The target is small ribosomal subunit protein bS20, from Erysipelotrichales.

Target sequence: MAHMKQQIKRYKNDYKKHLINAAFKSALKTEIKKVLAAIEAGNKEEALKAYNSCVSKLDSSVSKGIHHKNYASRQKSRLQKKINSIG

Starting binder sequence: SIDALLSEARYRVRRLPSRDIGAKIRLLNAIDAARVAGDIMPASDEMGDLVDQLKADVGHDDPDIVRIQELIDDAQ

Predicted structure:
């Protein structure tokens, strides 16, 4: 009985962590989409502004253990190259 | 969708002219597992490592390996 109650608590905590990480990833994807939308619109100033916010969130994703540092580095490089190609 | 992204990644991995057959097979297996699970995150680090191995064989600027990496990243 005591063993089962401890396992139930672990399952609840793991599920909450999964939901928090999923919400963070969704917000991060939204930030990436904002950068891409500004790039497509040719608005370099808006793209750079959105990019700075996105970099902050990418760094947070690594510190939270959600994404590998290489994922964050690749996304930063991909977005920066696209911004540099505006005009 | 995540499944559509991984389906295209799988197709491009199969066509990739890499001599590293072991890395190709392991990457295809990881993609298949992620599609069955509906979640790429458990295999995402392994996929990244395998893509890096394939880049070393076909070249970092090979357009197919670049697209494979983008598809896997977008599925995360």
């Amino acid at each position: 009985m005591a063993h089962m109650k401890q396992q139930i608590k672990r399952y609840k905590n793991d599920y909450k962590k999964h939901l928090i990480n999923a919400a963070f990833k969704s917000a991060l994807k939204t930030e990436i989409k904002k950068v891409l939308a500004a790039i497509e619109a040719g608005n370099k100033e808006e793209a750079l502004k959105a990019y700075n916010s996105c970099v902050s969130k990418l760094d947070s994703s690594v510190s939270k253990g959600i994404h590998h540092k290489n994922y964050a580095s690749r996304q930063k490089s991909r977005l920066q190259k696209k911004i540099n190609s505006i005009g | 969708s995540i499944d559509a992204l991984l389906s295209e990644a799988r197709y491009r991995v199969r066509r990739l002219p890499s001599r590293d057959i072991g890395a190709k097979i392991r990457l295809l297996n990881a993609i298949d597992a992620a599609r069955v699970a509906g979640d790429i995150m458990p295999a995402s680090d392994e996929m990244g490592d395998l893509v890096d191995q394939l880049k070393a064989d076909v070249g970092h600027d090979d357009p197919d390996i670049v697209r494979i990496q983008e598809l896997i990243d977008d599925a995360q």

Every structure and outcome here is computed, so "tighter" and "weaker" describe predictions rather than measurements.

## Round 1

Under D to E at position 73, the binder's predicted affinity falls far below that of the starting design, our reference. Binder D73, in helix 4, packs against target Y71 and R74 and forms a salt bridge with R74. The variant has no reliable pose, so keeping the charge is evidently not enough.

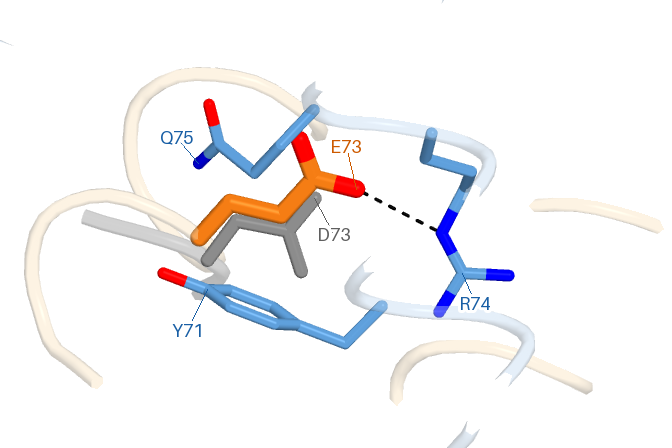
D to E at position 73 beside target Y71, R74 and Q75, with the old side chain gray, the new one orange and target residues blue. Dashes in these pictures mark polar contacts in a single prediction; the discussion ignores those that don't recur across predictions.

## Round 2

Editing D to A at position 74 should make binding much weaker. Binder D74, also in helix 4, forms a salt bridge with target R78. Alanine has no charge to offer, which may explain why the variant cannot be placed confidently.

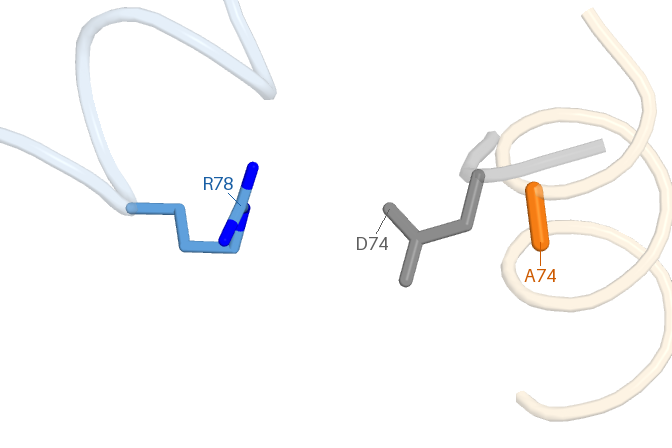
D to A at position 74, with target R78.

## Round 3

Introducing M to F at position 41 is expected to lower binding. Binder M41, in helix 3, rests against target K25 and H67. F41 meets target H18 instead, and binder Q76 loses its backbone hydrogen bond to target K25. The rigid ring seems to favor a different pose from the flexible methionine.

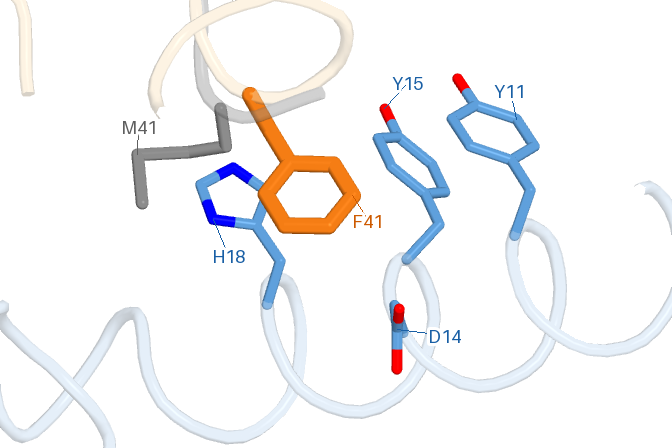
M to F at position 41, with the old binder laid onto the new pose, and target Y11, D14, Y15 and H18.

## Round 4

The variant with D to Y at position 73 performs far worse than the reference in the prediction. No dependable pose replaces the contacts with target Y71 and R74. A large aromatic ring may be too bulky here.

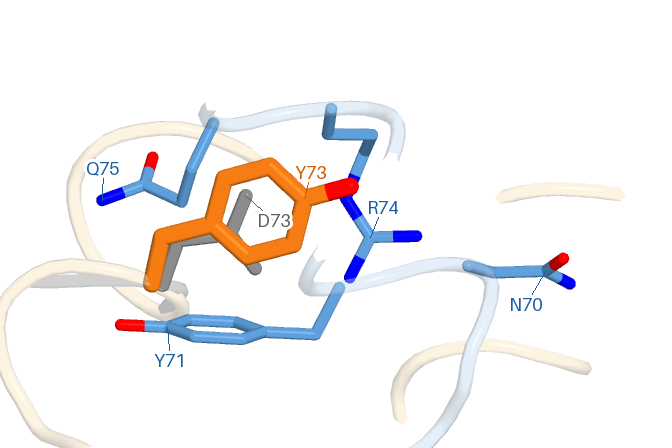
D to Y at position 73, laid onto the reference pose, with target N70, Y71, R74 and Q75.

## Round 5

Swapping D to S at position 74 leaves a much weaker predicted binder, with an uncertain pose. Serine can form hydrogen bonds but cannot replace the salt bridge to target R78. Together with alanine, it suggests that this position needs the charge.

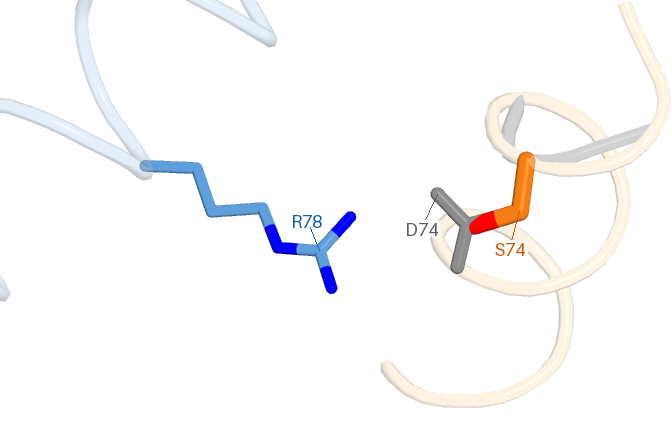
D to S at position 74, laid onto the reference pose, with target R78.

## Round 6

Under D to A at position 73, computed affinity drops sharply, and no convincing pose emerges. A lone methyl group probably offers too little surface to target Y71 and R74 to make up for removing aspartate.

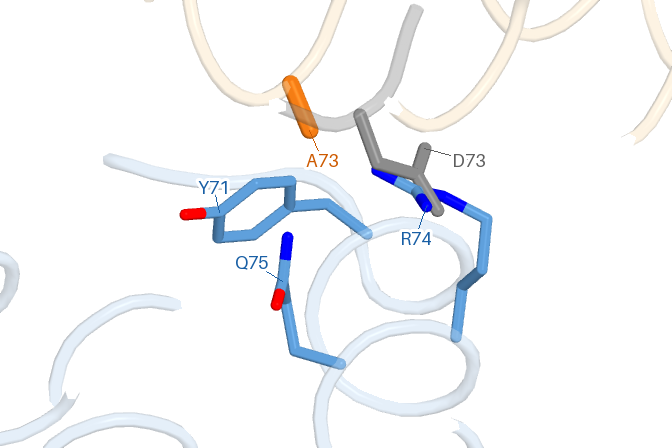
D to A at position 73, with target Y71, R74 and Q75.

## Round 7

Editing M to T at position 41 should make binding weaker. Threonine is short and branches near the backbone, so it may not reach target K25 and H67 as methionine does. The pose is too uncertain to confirm this.

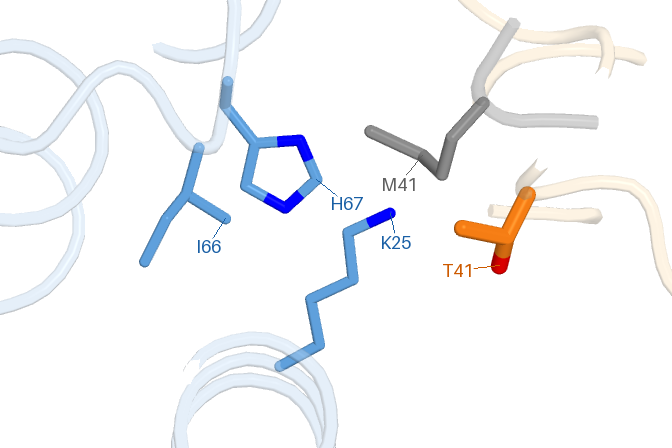
M to T at position 41, with target K25, I66 and H67.

## Round 8

Introducing E to I at position 70 is expected to lower binding greatly. Binder E70, in helix 4, only grazes target R78, and the variant has no trustworthy pose. So faint a contact does not explain the loss, although removing negative charge near an arginine could contribute.

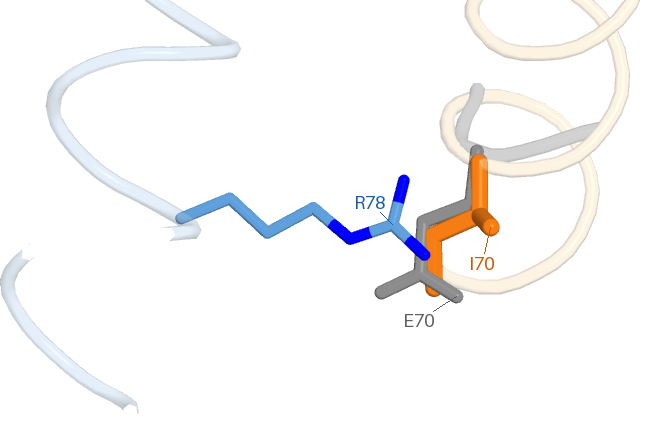
E to I at position 70, laid onto the reference pose, with target R78.

## Round 9

The variant with D to V at position 52 is predicted to perform far worse than the reference. Binder D52, in helix 3, just brushes target N70, and no settled pose is found with valine. Again the contacts say little, but an acid may help attract this lysine- and arginine-rich target.

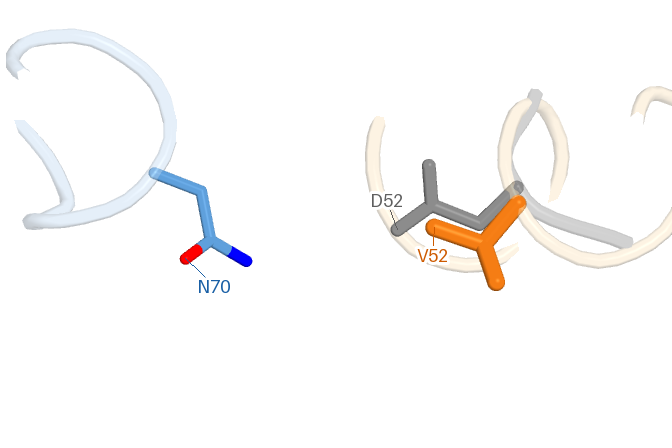
D to V at position 52, laid onto the reference pose, with target N70.

## Round 10

Swapping M to Y at position 41 leaves a weaker predicted binder. Methionine's packing on target K25 and H67 gives way to no lasting contact at all. As with phenylalanine, binder Q76 loses its backbone hydrogen bond to target K25, suggesting that a ring here disturbs the neighboring contacts.

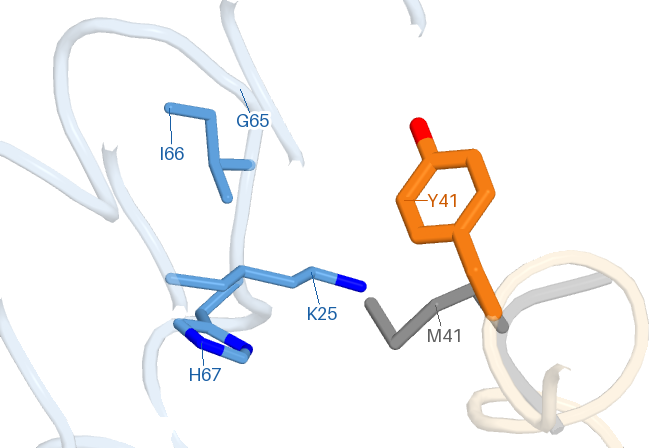
M to Y at position 41, with target K25, G65, I66 and H67.

## Round 11

Under M to L at position 41, modelled affinity moves steeply downward, and the pose becomes unreliable. Leucine is hydrophobic and similar in size, but branched. Packing against target K25 and H67 may therefore depend on methionine's shape.

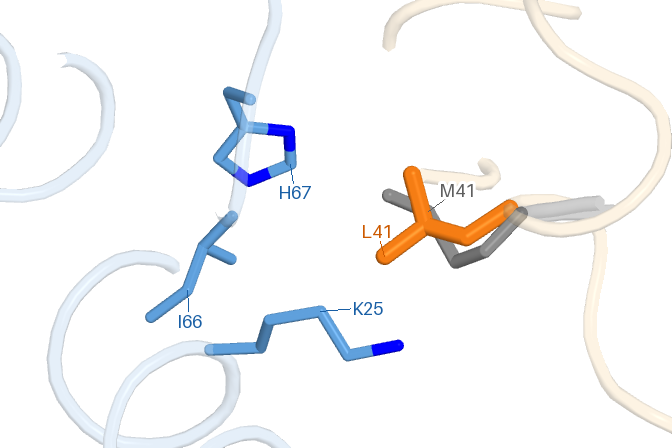
M to L at position 41, with target K25, I66 and H67.

## Round 12

Editing M to K at position 41 should make binding weaker. Lysine is long and unbranched like methionine, but brings a positive charge toward target K25. Repulsion is plausible, though there is no firm pose to show it.

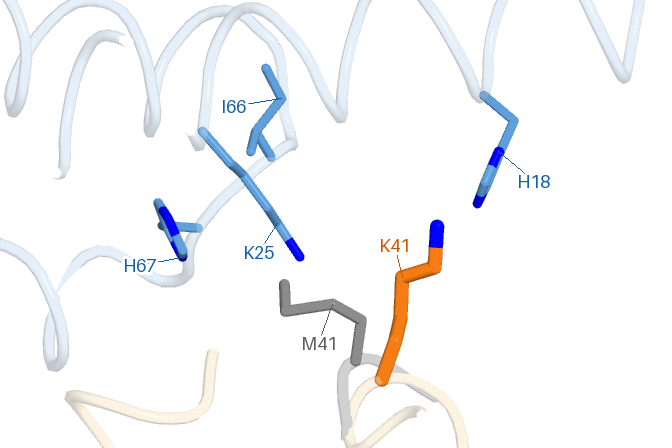
M to K at position 41, with target H18, K25, I66 and H67.

## Round 13

Introducing Q to A at position 76 is expected to lower binding. Binder Q76, the last residue, lies just beyond helix 4. It hydrogen bonds to target H67, packs on target Y71 and makes the backbone hydrogen bond to target K25. Alanine yields no clear pose, perhaps because it lacks glutamine's reach and amide group. The starting design remains the reference.

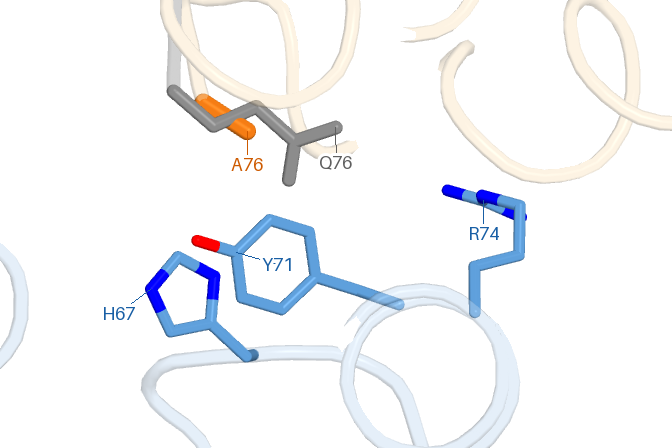
Q to A at position 76, with target H67, Y71 and R74.

## Round 14

The variant with D to L at position 73 performs far better than the reference in the prediction. Leucine gives up the salt bridge to target R74, keeps the packing on Y71 and R74, and extends it to target Q75. Its hydrophobic side chain plausibly fits the tyrosine ring and neighboring carbon chains better than charged glutamate, tiny alanine or bulky tyrosine.

Other contacts shift too. Binder D45, in helix 3, now forms a salt bridge with target R74, hydrogen bonds to N70 and packs on H68, so the arginine still has an acidic partner. Binder M41 leaves target K25, and binder Q69 leaves target R74. The edit is carried forward, and this variant becomes the reference.

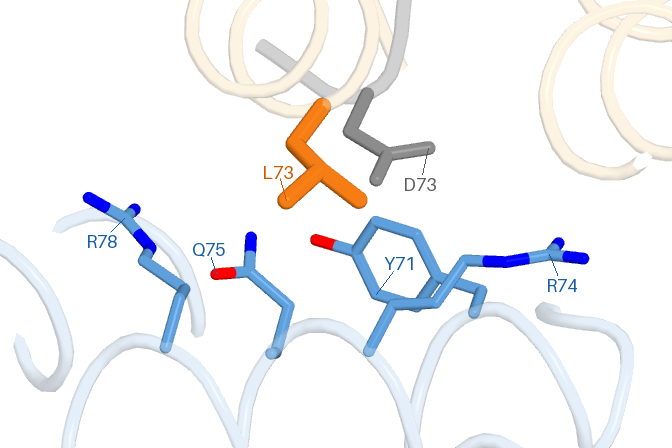
D to L at position 73, with target Y71, R74, Q75 and R78.

## Round 15

Swapping E to H at position 70 leaves a much weaker predicted binder. In the new reference, binder E70 forms a salt bridge with target K82. Mostly neutral histidine is a poor substitute for that charge, which may be why no reliable pose appears.

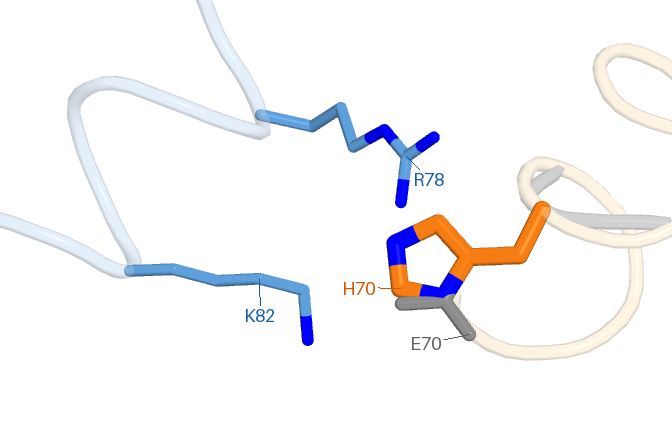
E to H at position 70, laid onto the reference pose, with target R78 and K82.

## Round 16

Under E to D at position 70, predicted affinity moves upward. Binder D70 keeps the salt bridge to target K82 and adds another to target R78. Unlike isoleucine and histidine, aspartate preserves the negative charge, and its shorter side chain appears to hold that charge within reach of both partners. This edit is also carried forward.

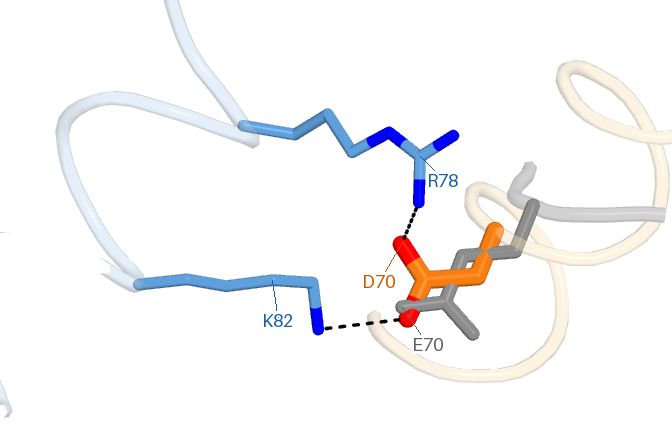
E to D at position 70, with target R78 and K82.

## The resulting design

The best design combines D to L at position 73 with E to D at position 70. It is predicted to bind far better than the start, with a confidently modelled interface.

Final binder sequence: SIDALLSEARYRVRRLPSRDIGAKIRLLNAIDAARVAGDIMPASDEMGDLVDQLKADVGHDDPDIVRIQDLILDAQ

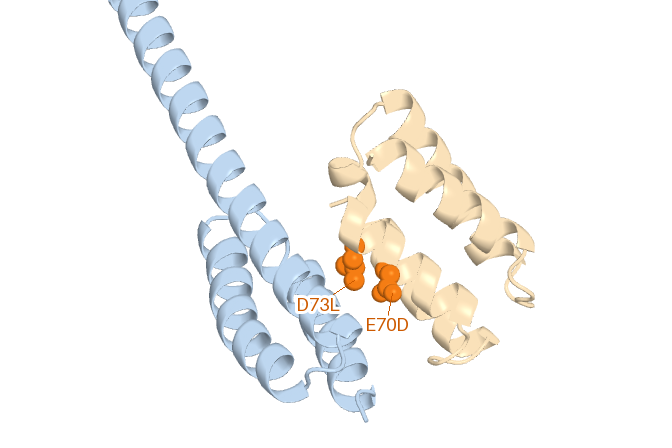
The final complex, with the target pale blue, the binder pale orange and side chains that differ from the start as orange spheres.

## What this target wants

The predictions favor a hydrophobic contact flanked by acids. Binder L73 packs against Y71, R74, Q75 and R78 on a target helix. Smaller, aromatic and acidic side chains all do worse at this position.

Along binder helix 4, D70 pairs with target R78 and K82, and D74 with target R78. From helix 3, binder D45, D49 and D52 all form salt bridges with target R74. Avoid removing the charge at binder positions 52, 70 and 74, and prefer aspartate to glutamate at 70. Binder D45 and D49 are never edited, so their importance rests on contacts alone.

At the binder's end, the predictions favor keeping Q76, which retains its backbone hydrogen bond to target K25 and its packing on Y71. Methionine is also the cautious choice at binder position 41. It is not among the final design's main contacts, but aromatic, branched and positively charged replacements all weaken predicted binding in the starting design.